Q: The target is a DUF5070 domain-containing protein from Chlamydia.

Target sequence: MRAVLHLEHKRYFQNHGHILFEGLAPVSDCKQLEAELKLFLKEVAVVKDRHLQRWRENVHRTLPEVQMIVKRVRLDHLAAELTHRSRVALVRDLWVQKQEEIFFDDCDCSVLLCLSGEKAGWGLFFSGEYPQDVFNWGAGDTAIILRFSSAGFPN

Starting minibinder sequence: MKVDIRRRPGRVIFNFKVEEGGEEWEVVMVVFALGDIFSFRISIVPVDSDDEENDIFFDYDVEKPPGKTYEEAFEELLEVVIEQIREHLRRR

Predicted starting complex, target first:
Amino acid sequence: MRAVLHLEHKRYFQNHGHILFEGLAPVSDCKQLEAELKLFLKEVAVVKDRHLQRWRENVHRTLPEVQMIVKRVRLDHLAAELTHRSRVALVRDLWVQKQEEIFFDDCDCSVLLCLSGEKAGWGLFFSGEYPQDVFNWGAGDTAIILRFSSAGFPN
Amino acid sequence: MKVDIRRRPGRVIFNFKVEEGGEEWEVVMVVFALGDIFSFRISIVPVDSDDEENDIFFDYDVEKPPGKTYEEAFEELLEVVIEQIREHLRRR
Repeated sequence: MRAVLHLEHKRYFQNHGHILFEGLAPVSDCKQLEAELKLFLKEVAVVKDRHLQRWRENVHRTLPEVQMIVKRVRLDHLAAELTHRSRVALVRDLWVQKQEEIFFDDCDCSVLLCLSGEKAGWGLFFSGEYPQDVFNWGAGDTAIILRFSSAGFPN
Repeated sequence: MKVDIRRRPGRVIFNFKVEEGGEEWEVVMVVFALGDIFSFRISIVPVDSDDEENDIFFDYDVEKPPGKTYEEAFEELLEVVIEQIREHLRRR
């Protein structure tokens, strides 16, 4: 299901700096992405384990499933609308298992998208620091955090 | 030099070792074709070192005119990999 923004969603985001959508992305897409990520990490980890964190960064550069979800759900358009930007682009991402792995990023908008478990397909849009008290996903489940920025666009 | 090539939907992985500066280095290149470029992500790790300061990790894009193969792009990147190792060794 594609999310459609209402005025009350934009006001909520403006007032709180975050907003949660249940069912933001198709569950099957999220589970497929997680499966591809696990396979990818196994393929690169055979060489050395100490780069696993680096290989979990910016996976949109190696797995087309990331951009496919962004386009299918229109995550970039939603992020632009919530932040009052004409256009934003996916600039960074990180595949995470724990909230403690989420660090501050100075992008315009971030989307945490749950990839597995009961909350697969749920997405939290946020600006600034990750809102630790607002949303948690289940132990053993993973998520991808997508960072969107207007930098590099005119205006 | 033996290059392990693994082909997956949407990506190719090259895995091999190089000797440079009296050391052996393990190289992993992950590449996929995106429109008119090959997008590479490259890891270079010294085989006999546990010190992460000696690791090299970078992205590199190569032009993809019609008919250019993953293997041709790989050959371009070999020169880049060797130079990255040499530059790293000069800074040690």

A: Every structure and binding effect discussed here is a computational prediction, not a measurement.

Q: Does D59W in the binder do anything to binding at all?

A: Yes, it is predicted to strengthen it. On the binder's fifth strand, D59 forms a salt bridge with target R61. Tryptophan gives up that charge pair and lies against target R61 and T62, while binder S39 loses its hydrogen bond to R61. The broad ring may compensate by covering more surface. This variant becomes the template, the best design so far, on which the next substitution is made.

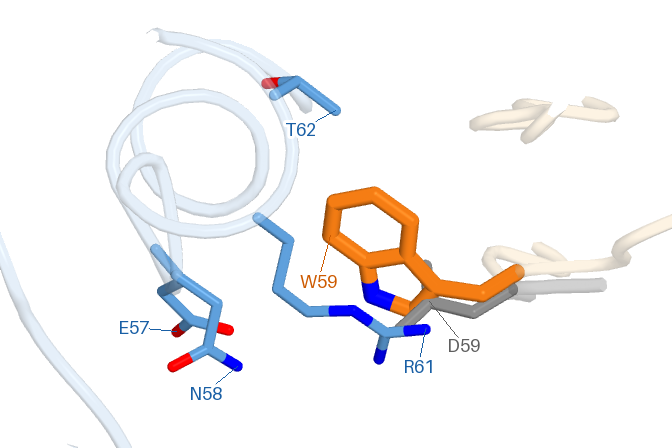
D59W is shown with the old side chain in gray, the new one in orange, and target E57, N58, R61 and T62 in blue. The close-ups each come from a single predicted structure, whose polar contacts are dashed; the text goes by what most predictions agree on, which may be fewer bonds.

Q: How does R6I+F32A alter the interaction with the target?

A: The predicted interaction is enhanced, and both substitutions join the template. On the first strand, binder R6 hydrogen-bonds to the backbone of target E43, whereas isoleucine rests against that residue. On the third strand, F32 touches target F40 and T62, and alanine keeps only T62. Binder L34 and S39 gain contacts with target R61, while W59 loses target T62. Removing the ring may let its neighbors settle closer to R61, but neither substitution can be credited alone.

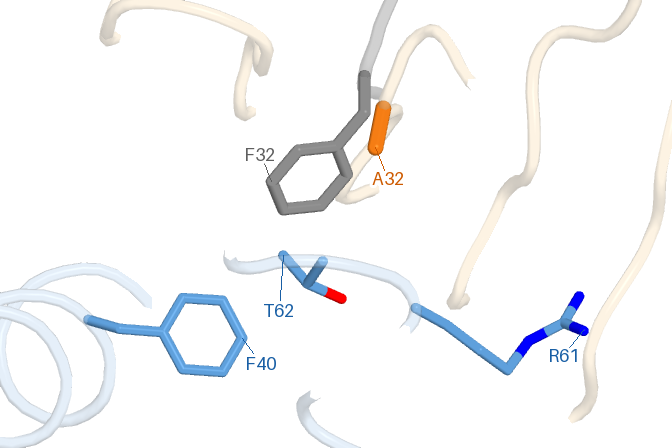
F32A is shown with target F40, R61 and T62.

Q: Does W59D, which restores the aspartate, enhance binding?

A: Yes, it enhances predicted binding and is carried forward. Tryptophan here leans on target N58 and R61. Aspartate stays against R61 and recovers the salt bridge, and binder S39 gains a hydrogen bond to the R61 backbone. Since tryptophan is favored before R6I+F32A and aspartate afterward, the preference at position 59 appears to depend on the surrounding side chains.

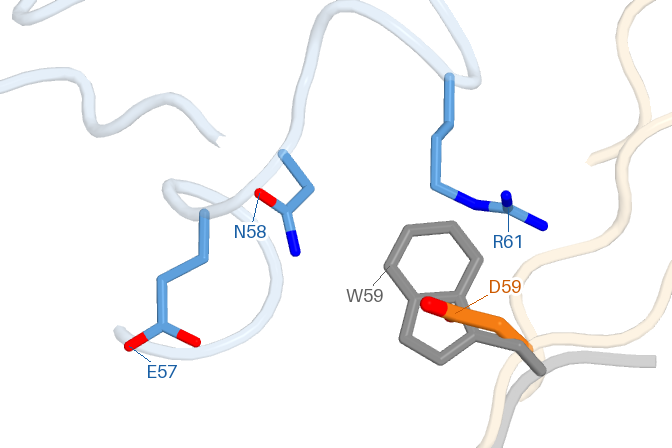
W59D is shown with target E57, N58 and R61.

Q: Give me a call on Y60Q: keep, cut, or indifferent?

A: Indifferent; predicted binding is flat, and the template stays. Tyrosine and glutamine at this fifth-strand position both only graze target R61. Side chains alternate faces along a strand, so binder position 60 probably points away while its two neighbors face the target.

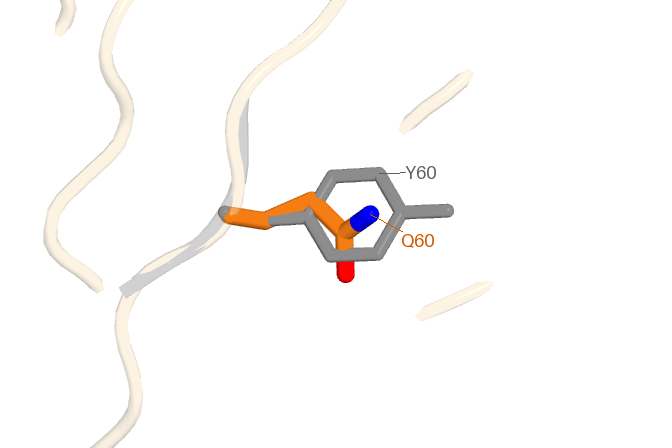
Y60Q is shown with no target residue close enough to draw.

Q: What's the effect of D51Q on binding?

A: Neutral, as modelled. This binder loop position only brushes target R50, with or without its negative charge. Neighboring binder D50 loses a salt bridge to target K48 at no evident cost. The template keeps D51.

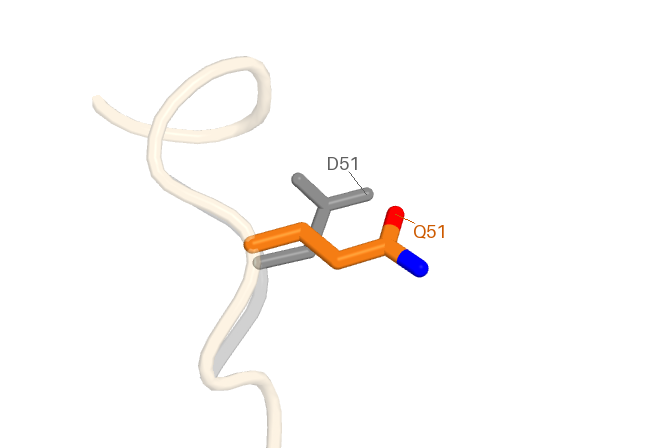
D51Q is shown with no target residue in drawing range.

Q: Does S49D+Y60Q do anything to binding?

A: Not really; it is predicted to be neutral, and neither substitution is kept. Binder loop residue 49 hydrogen-bonds to target R50 through its backbone, which aspartate can do as well as serine. Glutamine at binder position 60 again hardly reaches target R61.

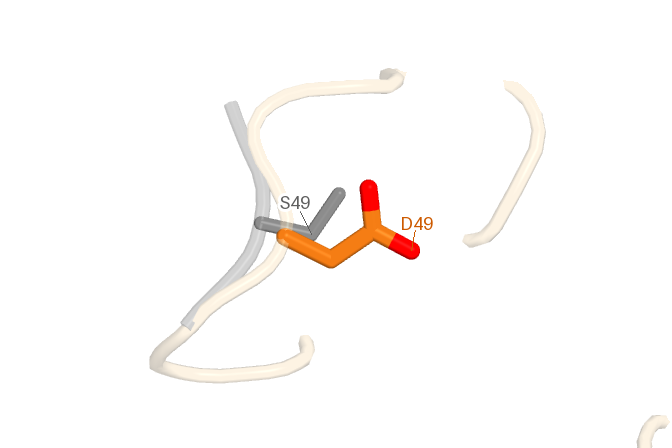
S49D is shown with no target residue near enough to include.

Q: State how V30F+S49E alters the interaction.

A: The predicted interaction is greatly diminished, so the template stands. On the third strand, binder V30 nestles against target F40, W55 and T62, and phenylalanine meets the same residues with much more bulk. In the loop, E49 keeps the backbone hydrogen bond to target R50 and adds one to target K48. Meanwhile, binder E26 and V45 lose touch with target V47. A ring crowding this largely hydrophobic patch is a plausible cause, especially as an acid at position 49 is tolerated in the previous variant, but V30F is not tested alone.

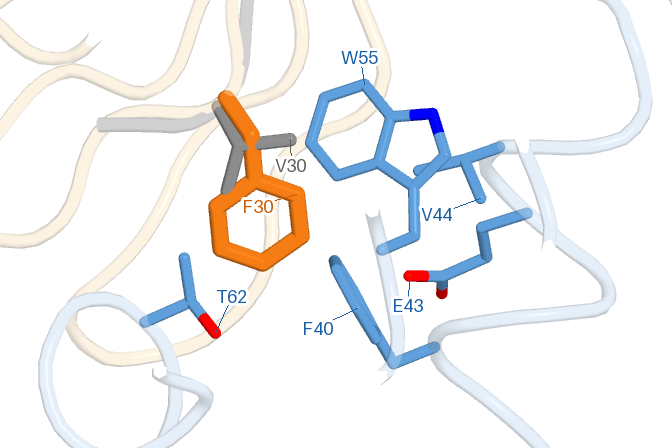
V30F is shown with target F40, E43, V44, W55 and T62.

Q: Does the D61I variant enhance binding?

A: No, computed binding is essentially unaltered, and the template keeps aspartate. Binder D61, on the fifth strand, forms a salt bridge with target R61, whereas isoleucine makes no lasting contact. Binder S39 and D59 also lose some contact with that arginine. The salt bridge from D59 remains, which may explain why this one is dispensable.

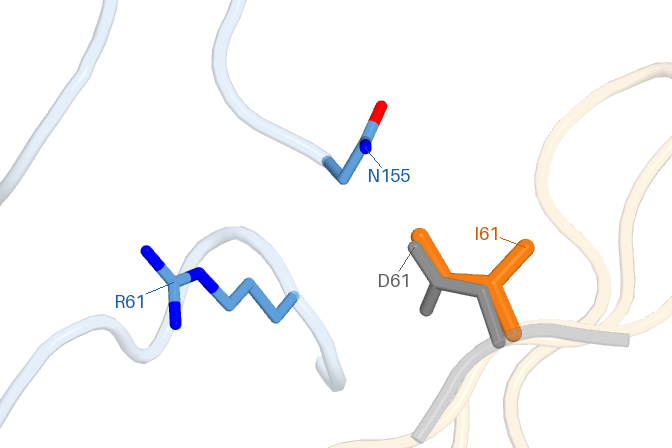
D61I is shown with target R61 and N155.

Q: Keep, cut, or indifferent on E52D?

A: Indifferent; modelled binding is flat, so E52 stays. This binder loop glutamate lies against target R50, which the shorter aspartate scarcely reaches. Binder D51 gains a backbone hydrogen bond to R50, while binder V45 and D50 lose contacts with target V47 and K48, respectively. The loop seems able to trade contacts with little consequence.

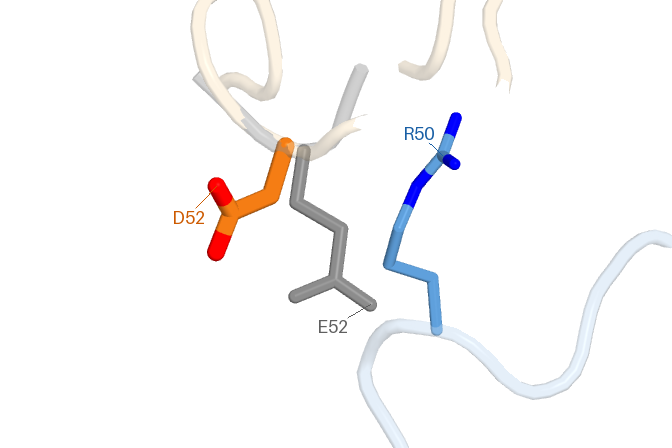
E52D is shown with target R50.

Q: What's the effect of A32E+S43I?

A: Negative, and by a large predicted margin, so both are dropped. On the fourth strand, binder S43 hydrogen-bonds to target H51 and sits against target W55. Isoleucine touches both but has no hydroxyl for the bond. Glutamate at binder position 32 keeps alanine's contact with target T62, while binder S39 loses its bond to the backbone of target R61. The cost could come from replacing a snug polar residue with a branched hydrophobic one, from placing a charge against T62, or from both.

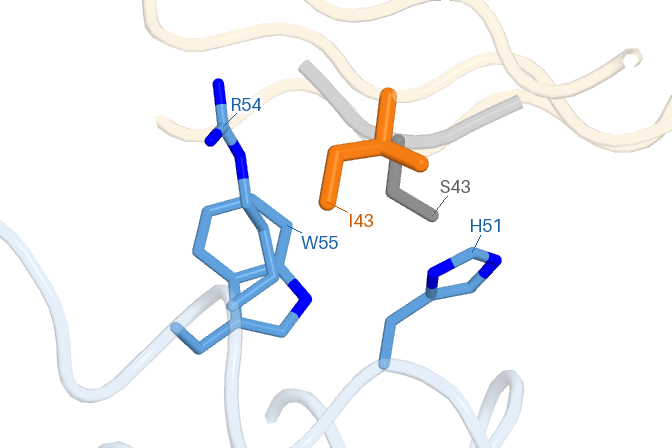
S43I is shown with target H51, R54 and W55.

Q: Does L34R+E79D do anything to binding at all?

A: Not really; the prediction is neutral, and the template is unchanged. Binder L34, on the third strand, rests against target R61. Arginine keeps that contact but brings two positive charges together, perhaps tolerated because the flexible side chains can reach solvent. Position 79, in the binder's helix, has no persistent target contact with either acid.

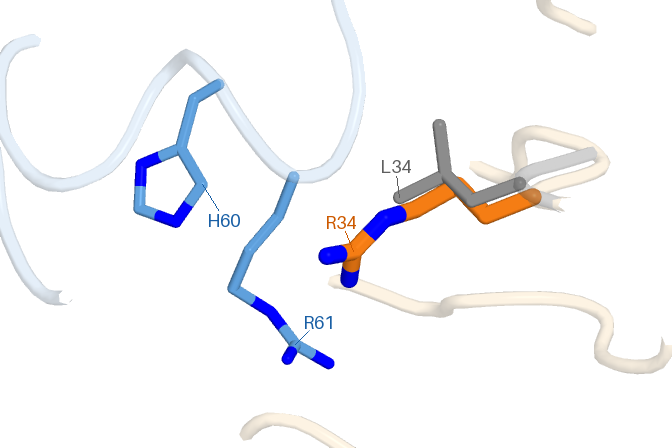
L34R is shown with target H60 and R61.

Q: How does E26T+F40S alter the interaction?

A: The computed interaction is enhanced, and both substitutions enter the template. At binder position 26, on the third strand, threonine touches target V47 as glutamate does. Binder position 40, on the fourth strand, keeps its backbone hydrogen bond to target R61. Binder V28 gains contact with target V46, while binder R8 lies less closely against target E43 and binder D50 loses its salt bridge to target K48. A short, uncharged residue may suit the target's valines better, but the contacts do not reveal which substitution helps.

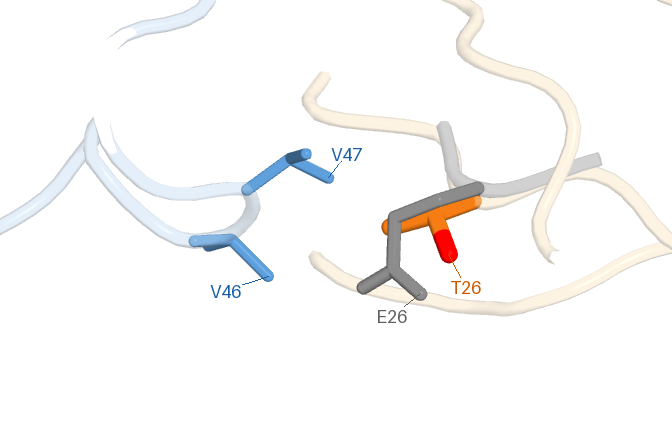
E26T is shown with target V46 and V47.

Q: Does the F57H variant enhance binding?

A: No, it reduces predicted binding, so F57 stays. This fifth-strand phenylalanine lies across target H51, R54 and W55. Histidine touches and hydrogen-bonds to H51 and R54 but no longer reaches W55. Binder S43 also loses its bond to H51 and its contact with W55. The new polar bonds apparently cannot replace a hydrophobic ring's fit and the neighboring contacts it supports.

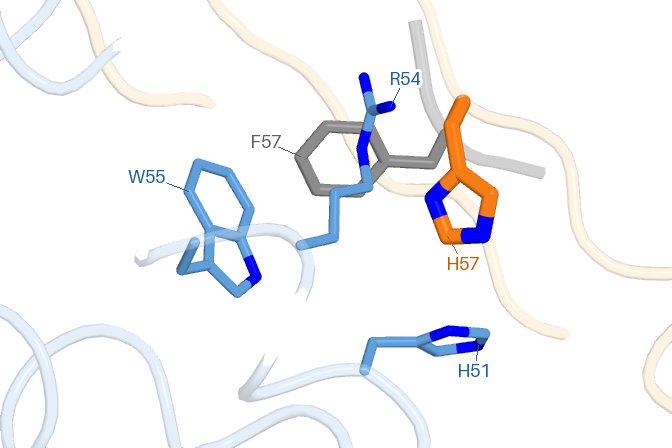
F57H is shown with target H51, R54 and W55.

Q: Give me a call on A32K+F57P.

A: Cut; predicted binding worsens sharply. Of the phenylalanine's partners, proline keeps only target R54, and lysine merely skims target R61 and T62 where alanine sits against T62. Binder V30 loses T62, and binder L34 and S39 lose contacts with R61. Proline removes the aromatic ring and may distort the strand, while lysine puts a positive charge near the target's arginine. Either could contribute, and this variant does not separate them.

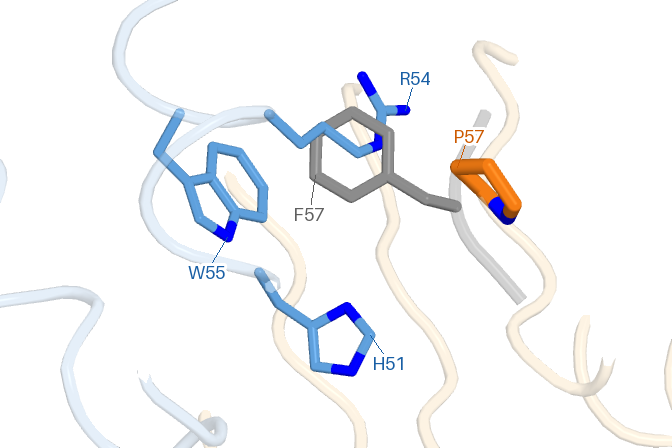
F57P is shown with target H51, R54 and W55.

Q: What's the effect of E52Q?

A: Neutral, by prediction. Glutamine in the binder loop rests against target R50 just as glutamate does, suggesting that this contact does not need a negative charge. The template keeps E52.

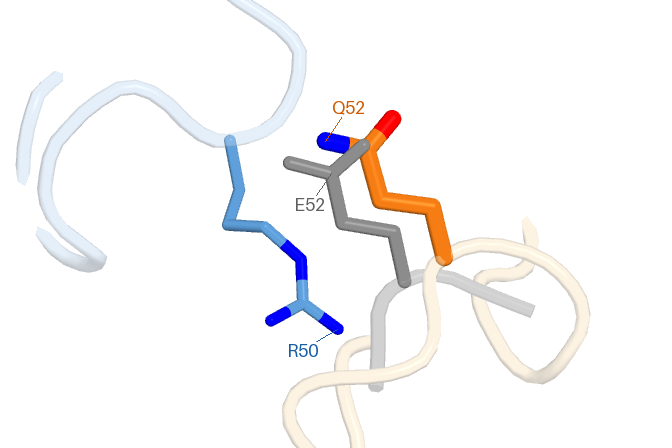
E52Q is shown with target R50.

Q: Does P46L do anything to binding?

A: Not really; it is modelled as neutral and is not kept. Neither proline nor leucine at this fourth-strand position holds a contact with the target. Target R50 exchanges close contact with binder E52 for binder D55, and binder N15 loses target V46, with no apparent net effect.

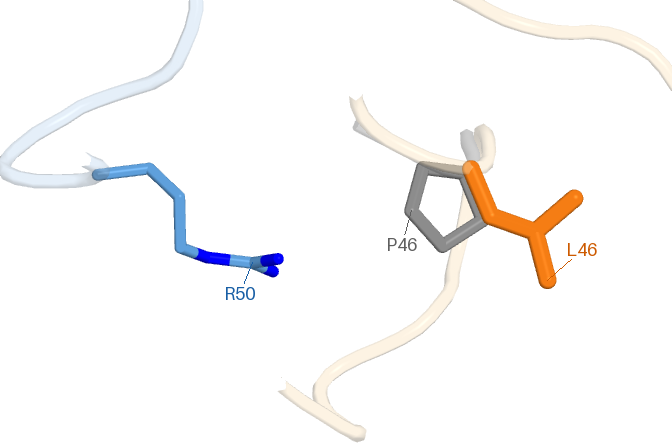
P46L is shown with target R50.

Q: Which design is best overall?

A: The template carrying R6I+E26T+F32A+F40S, with position 59 back at its original aspartate. It is predicted to bind far better than the starting design, and its interface is modelled with confidence.

Final sequence: MKVDIIRRPGRVIFNFKVEEGGEEWTVVMVVAALGDIFSSRISIVPVDSDDEENDIFFDYDVEKPPGKTYEEAFEELLEVVIEQIREHLRRR

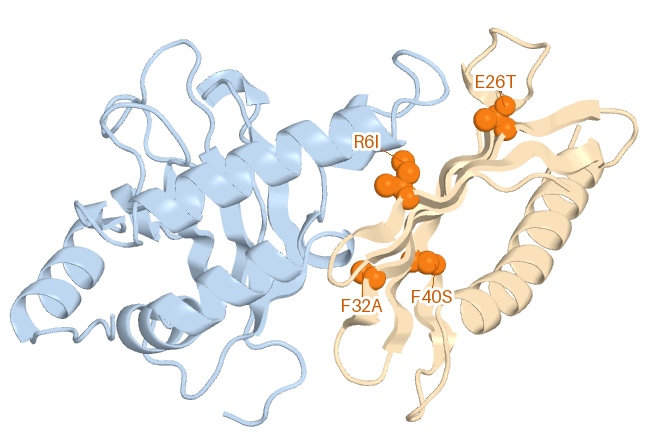
The whole final complex is shown with the target in pale blue, the binder in pale orange, and side chains that differ from the start as orange spheres.

Q: What does this target want from a binder?

A: The predictions favor a sheet that fits closely around target W55 and the nearby F40, V44 and T62. Binder V28 and V30 supply compact hydrophobic side chains, F57 lays a nonpolar ring across target H51, R54 and W55, and the small S43 hydrogen-bonds to H51. They also favor isoleucine at binder position 6 together with alanine at 32, and threonine at 26 together with serine at 40, each supported only as a pair.

Around that center, the favored design complements the target's charges. Binder R8 and R11 pair with target E43, and R11 also reaches target E36 and E65. Binder D55 pairs with target R50, while binder S39 and D59 hold target R61, although the preference at 59 depends on context. Binder R41 adds hydrogen bonds to the target backbone at R54 and E57. The acids at binder positions 51, 52 and 61 can each be replaced with little predicted effect.

The predictions argue directly against histidine at binder position 57. The paired variants also suggest, less certainly, avoiding extra bulk at 30 or 43, a charge of either sign at 32, and proline at 57.